# Editing a minibinder against an acyl-CoA thioesterase

The target is an acyl-CoA thioesterase from Actinomycetota.

Target sequence: MDSPFRHRFRVRYAECDPQGVVFNAHYLAYADVVMTELWRQGVPGGYPAMIDAGADMVVAEANLRFRSSARFDDELDAQLAVTRLGTTGMTTLIRLLSDGELVCEIDLRHVFVAADGSGKVPIPDPVRNGLEPHLAEPATDAVSS

Starting binder sequence: SRDLRRLAEFLIEVEKAQRASPPEYVEAENGSTALTLPDGRLIVEVDGYRFLVDMSDESLNIKNIS

Here is the predicted structure of the unmutated complex.
């Protein structure tokens, strides 16, 4: 069992303040990049194909914890675990590491919706199939939540 | 997702603005807005969605309140 989805990328100058430190809010943009890459690799046709088939996602909640700072030209190793797959919702935990050191932890909660805005929809089968290999054991995500 | 990307892009603008001269209200060209509440949290509107946002040096917490 290899639960985490992994993606590596390098911090670019445009993402940093004048001291070369990544803006805190930019870690949310990194989360989007990692999620998009997960779809590209795990869902036929990627995120655009899900949209074209009539489904989209809405962020219900995001919680980021900043453990250390990343700087210009650092390589970030992203590790994404799907922590829950429900009928219309999902949660993910993304850990961003630089040279083995934890930089940021990102908890996301998404709800699947019709792309036309008409309401919640079940997670599409092709998407569920692509996410299931990354479903983590439930040790840290209580069912009551 | 489109809302996550747009939210991130706008919050980067908010963070930059707060470092320069922390305003009570921010409005981007695309119509996104942030209003600073008395307790320091933000009411953020991006792409038709409304969020309660708590930004600090230690964390960023976002809840959709649409």
């Amino acid at each position: 069992m290899d639960s985490p989805f992994r993606h590596r990328f390098r911090v670019r100058y445009a993402e940093c303040d004048p001291q070369g430190v990544v803006f805190n809010a930019h870690y949310l943009a990194y989360a989007d990049v990692v999620m998009t890459e997960l779809w590209r690799q795990g869902v036929p046709g990627g995120y655009p194909a899900m949209i074209d088939a009539g489904a989209d996602m809405v962020v219900a909640e995001a919680n980021l914890r900043f453990r250390s700072s990343a700087r210009f030209d650092d390589e970030l190793d992203a590790q994404l675990a799907v922590t829950r797959l429900g009928t219309t919702g999902m949660t993910t935990l993304i850990r961003l590491l630089s040279d083995g050191e934890l930089v940021c932890e990102i908890d996301l909660r998404h709800v699947f919706v019709a792309a036309d805005g008409s309401g919640k929809v079940p997670i599409p089968d092709p998407v569920r199939n692509g996410l299931e290999p990354h479903l983590a054991e439930p040790a840290t995500d209580a069912v009551s939540s | 997702s489109r809302d996550l990307r747009r939210l991130a892009e706008f919050l980067i603008e908010v963070e930059k603005a707060q470092r320069a001269s922390p305003p009570e209200y921010v409005e981007a060209e695309n119509g996104s807005t942030a209003l600073t509440l008395p307790d320091g949290r933000l009411i953020v509107e991006v792409d038709g969605y409304r969020f309660l946002v708590d930004m600090s040096d230690e964390s960023l917490n976002i809840k959709n309140i649409s």

The structures and binding effects described here, however plausible, are computed rather than measured.

## 1. What does D57P do in a binder loop?

The edit is computed to be neutral, so the starting sequence remains the working design. Asp57 only grazes the target's Asn24 and Phe66, and proline does the same. Neither the lost charge nor the stiffer backbone seems to matter much here.

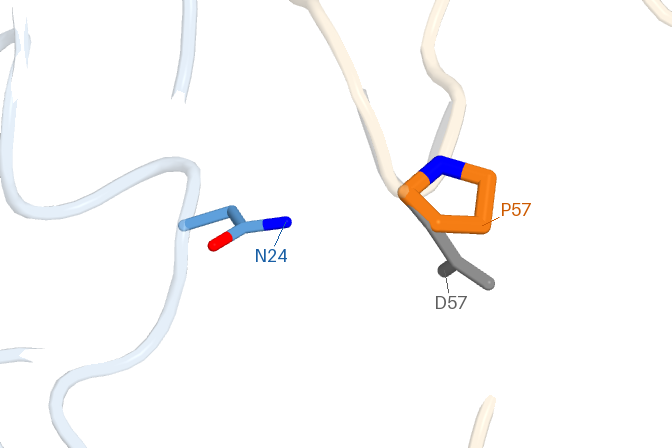
D57P beside target Asn24, with the old side chain in gray, the new one in orange and the target residue in blue. Here and below, any dashes link polar atoms that lie close in one sampled model; the description keeps to bonds found in a majority of the models.

## 2. Does K63R in the binder's fifth strand make a difference?

No real difference is computed, and Lys63 stays. Lysine brushes target Ala60, while arginine also brushes Glu61. The positive charge is preserved, but no salt bridge to that glutamate appears.

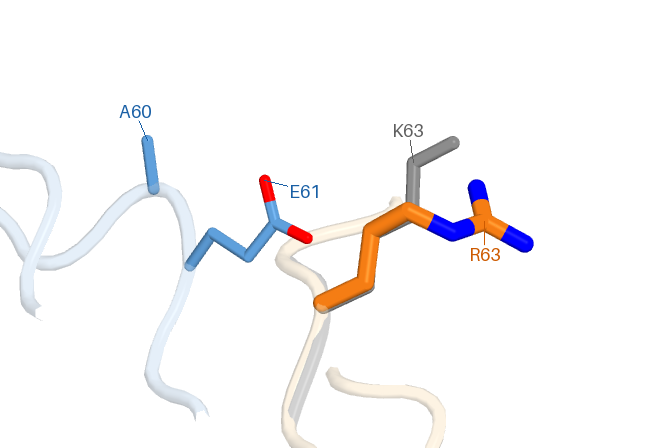
K63R with target Ala60 and Glu61.

## 3. What happens when S59G removes a side chain from that strand?

This edit also comes out neutral and is set aside. Serine and glycine both lie at the fringe of target Leu64, Arg65 and Phe66, which suggests that the serine hydroxyl contributes little.

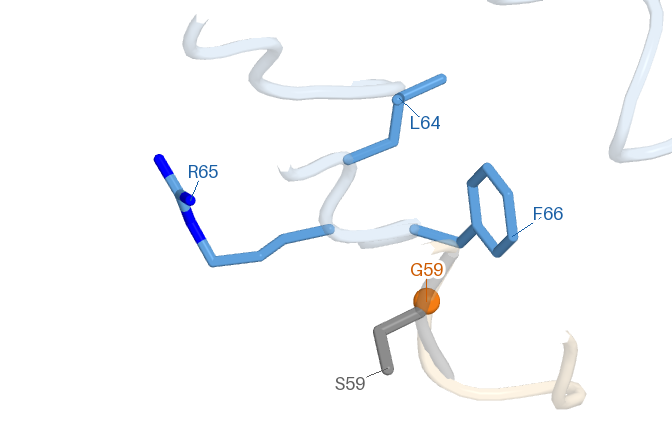
S59G with target Leu64, Arg65 and Phe66.

## 4. How does L4I fare in the binder's first helix?

It is computed to be neutral, and Leu4 stays. Isoleucine keeps leucine's contacts with target Leu28, Asp32, Val59 and Leu108 and adds His110. Elsewhere, binder Phe51 settles against target Val59, while binder Ser1 leaves target Met57. The pocket appears to accept either hydrophobic shape.

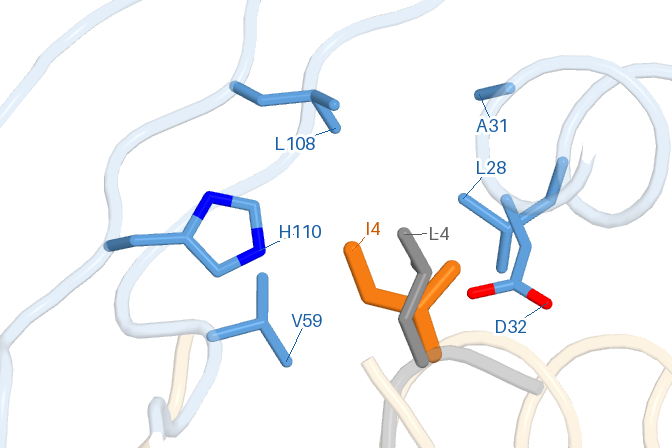
L4I among target Leu28, Ala31, Asp32, Val59, Leu108 and His110.

## 5. What comes of combining L42H, D57P and S59G?

The combination is computed to be unfavorable and is dropped. Binder positions 57 and 59 keep their faint contacts, and position 42, in the third strand, has no lasting contact with the target before or after. Since the other edits were neutral separately, L42H is the likely cause. A polar histidine might disturb the binder's own fold, but the interface contacts offer no explanation.

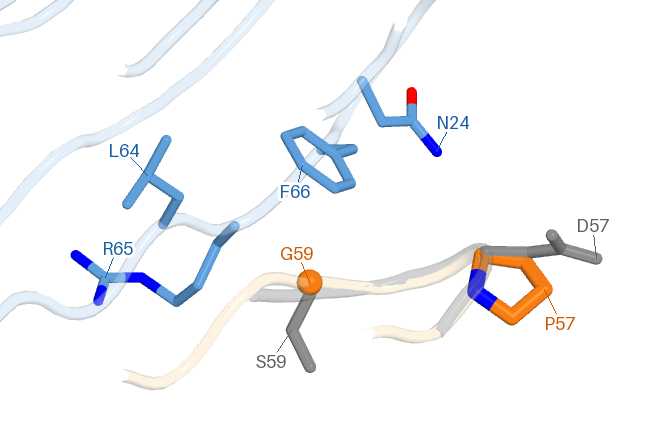
S59G and D57P with target Asn24, Leu64, Arg65 and Phe66.

## 6. What is the effect of D3L near the start of the first helix?

The edit is computed to be favorable, and Leu3 enters the working design. Asp3 rested against target Val58 and Val59 and formed a hydrogen bond with the backbone of Val59. Leucine gives up that bond but stays against both valines, and binder Phe51 now meets Val59 too. A hydrophobic side chain probably suits this nonpolar patch better than a carboxylate, which is costly to pull out of water.

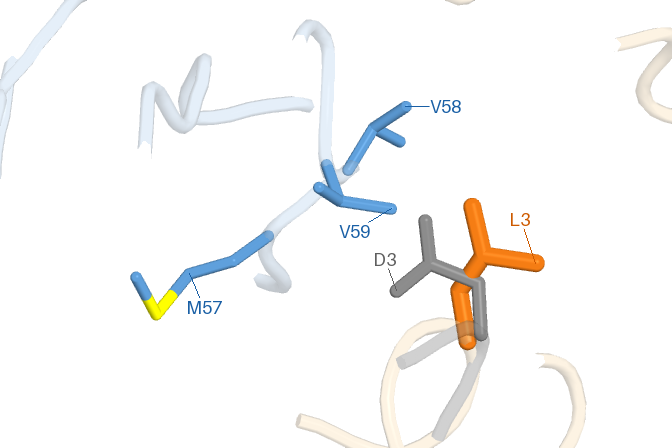
D3L beside target Met57, Val58 and Val59.

## 7. With Leu3 in place, what do D57P, S59G and K63R do together?

Together they are computed to be neutral, and none is adopted. All three positions remain marginal, although Gly59 adds a glancing contact with target Arg65. A backbone hydrogen bond between binder Arg2 and target Tyr47 disappears at no apparent cost.

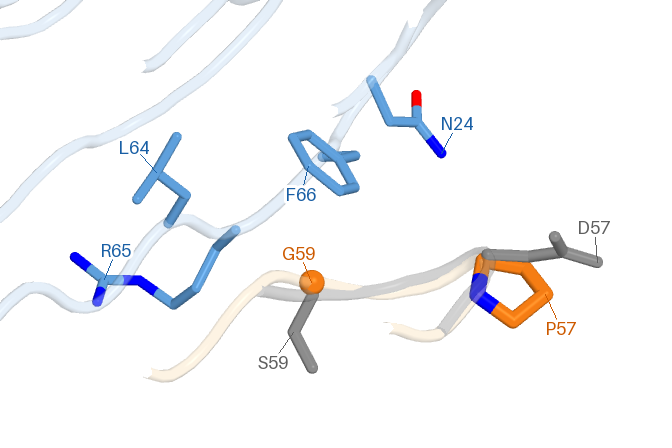
S59G and D57P near target Asn24, Leu64, Arg65 and Phe66.

## 8. How does K63R alone behave in this working design?

Once more the computed effect is neutral, so lysine is retained. Either side chain only skims target Ala60. The bond between binder Arg2 and target Tyr47 is lost again, another sign that little depends on it.

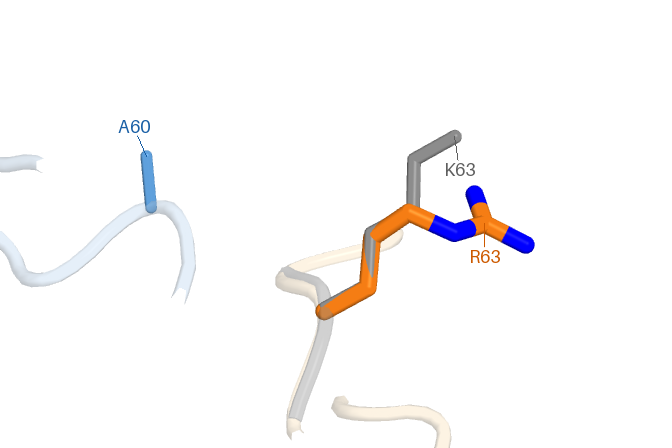
K63R next to target Ala60.

## 9. What follows from R5F, E15G and F51Y?

This set is computed to be unfavorable and is discarded. Glu15, in the binder's first helix, lay against target Phe23 and Asn24 and made hydrogen bonds to the backbone of Asn24 and Ala25. Glycine loses all of this and also tends to destabilize helices.

Phe5, like arginine before it, hardly reaches target Asp32. In the fourth strand, Tyr51 adds a hydrogen bond to the backbone of target Val59, though binder Leu3 loses its contact there. Binder Asp57 gains a backbone hydrogen bond to target Asn24. E15G is the most plausible cause, but this step does not isolate it.

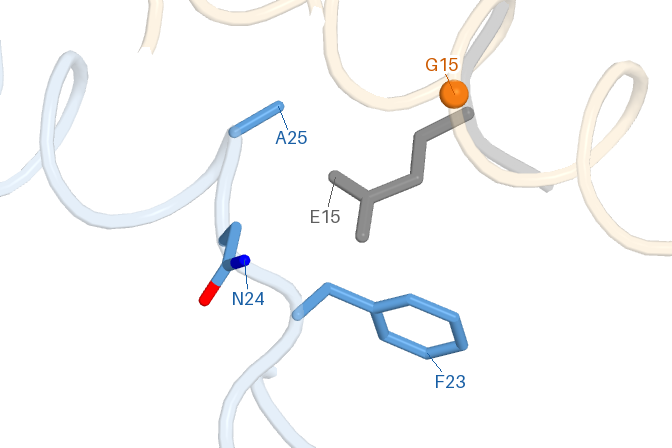
E15G with target Phe23, Asn24 and Ala25.

## 10. Does S59G alone matter alongside Leu3?

It is computed to be neutral, and the working design is unchanged. Glycine keeps serine's light contacts with target Leu64 and Phe66 and adds an equally light one with Arg65, apparently too little to count.

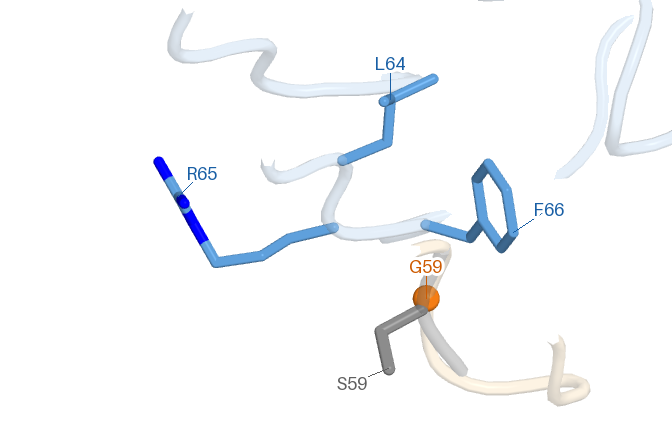
S59G beside target Leu64, Arg65 and Phe66.

## 11. What happens when L7F puts an aromatic ring on the first helix?

The ring is computed to be unfavorable, so Leu7 stays. Both side chains rest on target Leu28, and binder Leu11 even gains a contact with target Ala25, so the contacts do not explain the result. Phenylalanine may be too bulky or rigid to fit comfortably here.

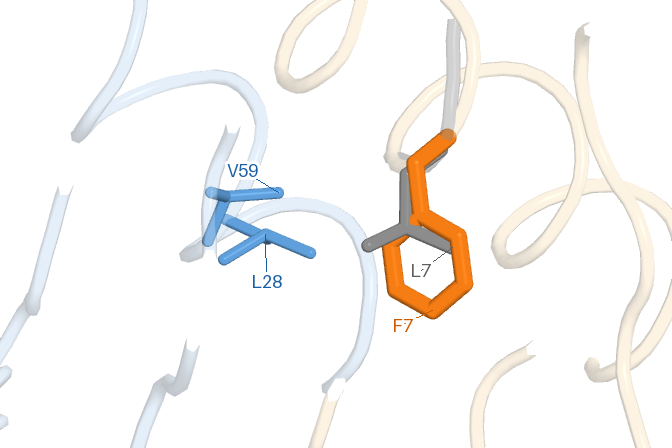
L7F with target Leu28 and Val59.

## 12. How do L7I, E15Q and K63Y fare as a group?

The computed effect is unfavorable, and the group is left behind. Ile7 still meets target Leu28, and Tyr63 now leans on target Glu61. Gln15 keeps the hydrogen bonds to the target backbone and the contact with Phe23, while its other packing shifts from Asn24 to Ala25.

Binder Leu4 trades target Val59 for Leu108, binder Arg5 gains target Asp32, and binder Arg2 loses its bond to target Tyr47. Neutral glutamine may accept backbone hydrogen bonds less strongly than glutamate, but any of the edits could be responsible.

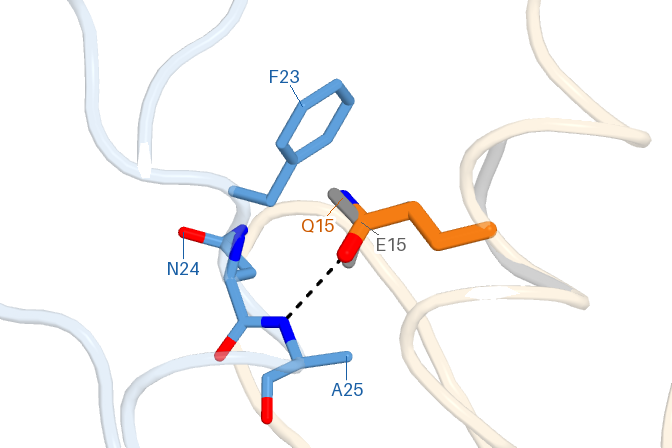
E15Q with target Phe23, Asn24 and Ala25.

## 13. What is the result of E15Y, M55W and K63M?

These edits are computed to be unfavorable and are not kept. Tyr15 lies against target Phe23 and Ala25 without glutamate's hydrogen bonds, and the salt bridge from binder Arg19 to target Asp17 breaks. Trp55, in the fourth strand, gains a hydrogen bond to target Asn24 and closer contact with Ala25, while Met63 stays peripheral.

Binder Leu4 again leaves target Val59 as binder Arg5 meets target Asp32. The lost polar interactions may outweigh the gains, though the edits cannot be separated here.

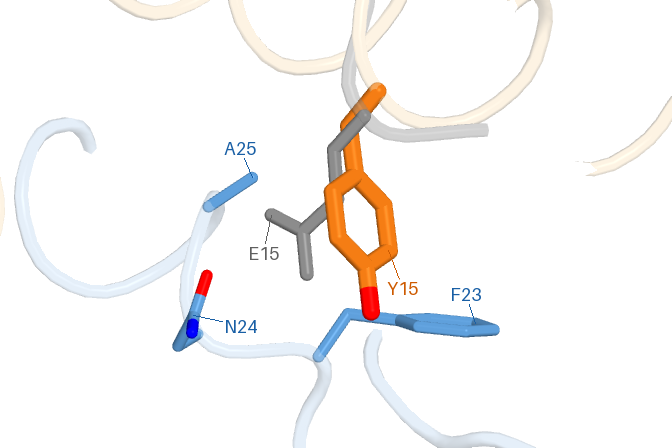
E15Y with target Phe23, Asn24 and Ala25.

## 14. Where do L4Y, E15S and S59T lead?

They are computed to be unfavorable, and the working design stands. Tyr4 keeps leucine's partners and reaches target Leu108 and His110, forming a hydrogen bond with the histidine. Thr59 settles on target Arg65, and binder Ile12, Asp57 and Leu60 gain contacts with target Phe23, Asn24 and Ala25, respectively.

However, Ser15 has no stable hold on the target, binder Leu3 lifts off target Val58 and Val59, and binder Arg2 loses its bond to target Tyr47. The new contacts seem unable to compensate for these losses.

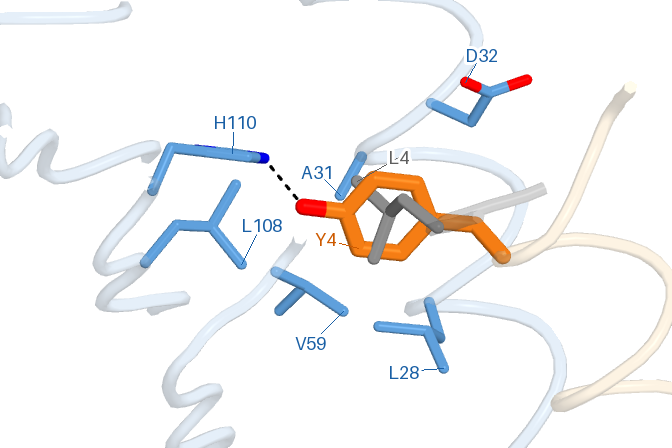
L4Y among target Leu28, Ala31, Asp32, Val59, Leu108 and His110.

## 15. What does the more flexible side chain of L4M do?

Methionine is computed to be neutral, so Leu4 remains. It preserves the contacts with target Leu28, Asp32 and Val59 and extends to Ala31, Leu108 and His110. As with isoleucine, touching more of this pocket brings no predicted gain in binding.

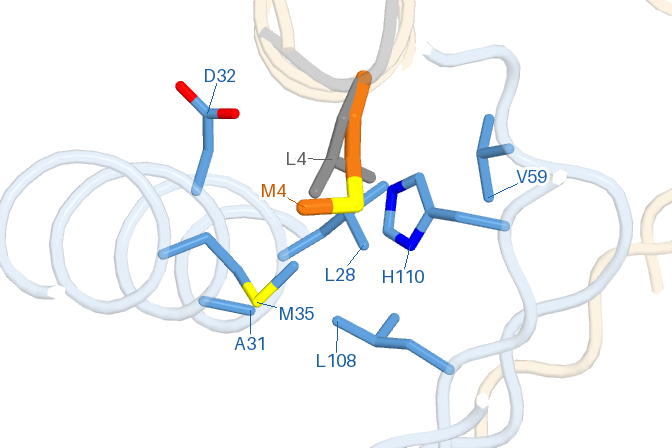
L4M among target Leu28, Ala31, Asp32, Met35, Val59, Leu108 and His110.

## 16. How does the design respond to L4F, Y49K and I62V?

The response is computed to be unfavorable, and all three are dropped. Phe4 adds target Ala31 and Leu108, but Lys49, in the fourth strand, loses tyrosine's contact with target Val58. In the fifth strand, Val62 keeps its backbone pairing with target Ala62, yet lacks isoleucine's packing against Leu28 and Ala62.

Binder Leu3 also leaves target Val59, and binder Arg2 leaves target Tyr47, while binder Glu15 gains packing with target Ala25. Thinner hydrophobic coverage of the target's strand is a reasonable explanation, with no single edit established as the cause.

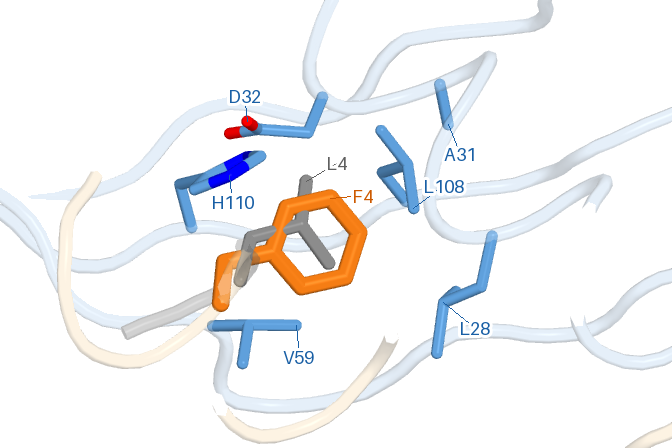
L4F among target Leu28, Ala31, Asp32, Val59, Leu108 and His110.

## 17. What happens when V26L accompanies D57P and S59G?

The combination is computed to be favorable, and all three edits join the working design. Position 26, in the binder's first strand, makes no lasting target contact as valine or leucine. Pro57 still skims target Asn24 and Phe66, and Gly59 adds only a faint contact with target Arg65.

These contacts do not account for the gain. Because D57P and S59G were neutral in steps 1, 3, 7 and 10, Leu26 may be helping, perhaps through the binder's internal packing, but it is not tested alone.

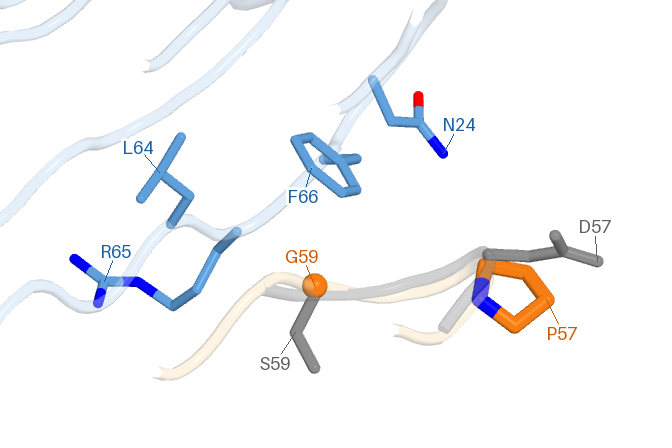
S59G and D57P alongside target Asn24, Leu64, Arg65 and Phe66.

## 18. Does L60M in the fifth strand change anything?

On balance it is computed to be neutral, and Leu60 stays. Methionine retains the backbone pairing with target Leu64 and the packing against Leu64 and Phe66, and it also reaches Ala25. That gain may be offset as binder Leu4 loses target Val59 and binder Asn61 loses its hydrogen bond to target Asn63.

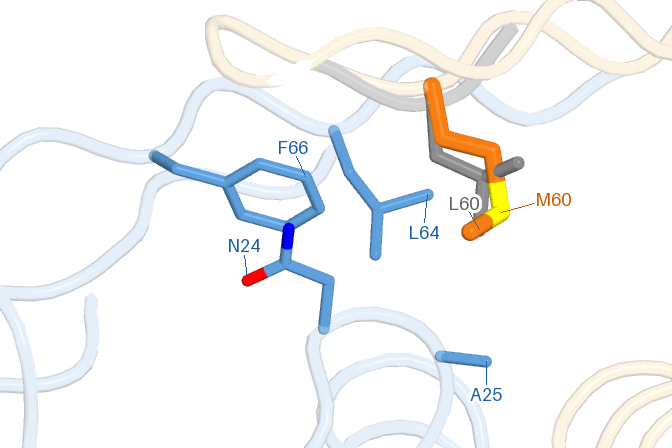
L60M with target Asn24, Ala25, Leu64 and Phe66.

## 19. What does E15Y do on its own?

By itself, E15Y is computed to be unfavorable, so Glu15 is kept. Tyrosine rests against target Phe23 and Ala25 but forfeits the hydrogen bonds to the backbone of Asn24 and Ala25. Binder Arg2 gains a salt bridge with target Asp56, while binder Leu4 loses target Val59. This step isolates position 15 and supports the inference that aromatic packing cannot replace the carboxylate's hold on the target backbone.

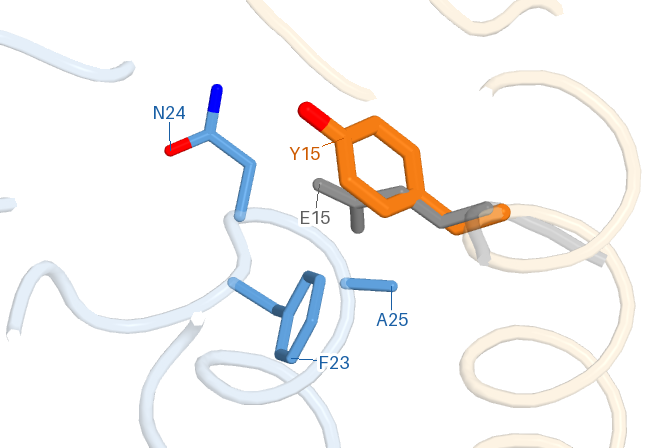
E15Y beside target Phe23, Asn24 and Ala25.

## Which design comes out on top?

The best is the working design from step 17, carrying D3L, V26L, D57P and S59G. It is computed to be far more favorable than the start, and its interface is predicted with confidence.

Final binder sequence: SRLLRRLAEFLIEVEKAQRASPPEYLEAENGSTALTLPDGRLIVEVDGYRFLVDMSPEGLNIKNIS

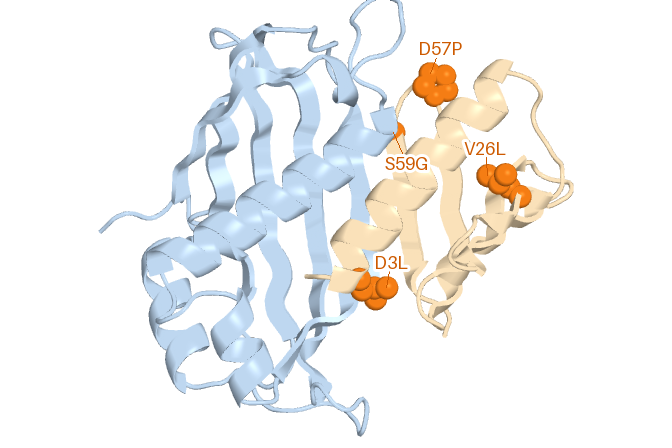
The whole final complex, with the target in pale blue, the binder in pale orange and the side chains that differ from the start as orange spheres.

## What does this target want from a binder?

The predictions favor a helix with a hydrophobic face. Binder Leu3 covers target Val58 and Val59, and replacing aspartate there is the only gain traced to a single edit. Binder Leu4, Leu7 and Ala8 gather around target Leu28, with binder Ile12 on target Ala25 and His26. Position 4 takes leucine, isoleucine or methionine about equally, whereas position 7 prefers leucine to phenylalanine.

Farther along the helix, they favor glutamate at position 15, bonded to the backbone of target Asn24 and Ala25. Every design that replaces it fares worse, although only tyrosine is tested alone. Nearby, binder Lys16 and Arg19 rest on target Phe23, and Arg19 pairs with target Asp17.

The favored design also runs along the target's strand, with binder Glu58, Leu60, Ile62 and Asn64 pairing backbone to backbone with target Phe66, Leu64, Ala62 and Ala60. The binder's Leu60 and Ile62 add hydrophobic packing, and its aromatic Tyr49 and Phe51 cover target Val58 and Val59. Binder positions 57, 59 and 63 are peripheral and tolerate the single edits tried.

The predictions argue against giving up Glu15, returning to aspartate at position 3 or placing phenylalanine at position 7. More tentatively, they favor keeping large nonpolar surfaces at positions 49 and 62, and leucine at positions 26 and 42, away from the interface. Extra contacts alone are a poor guide to predicted binding.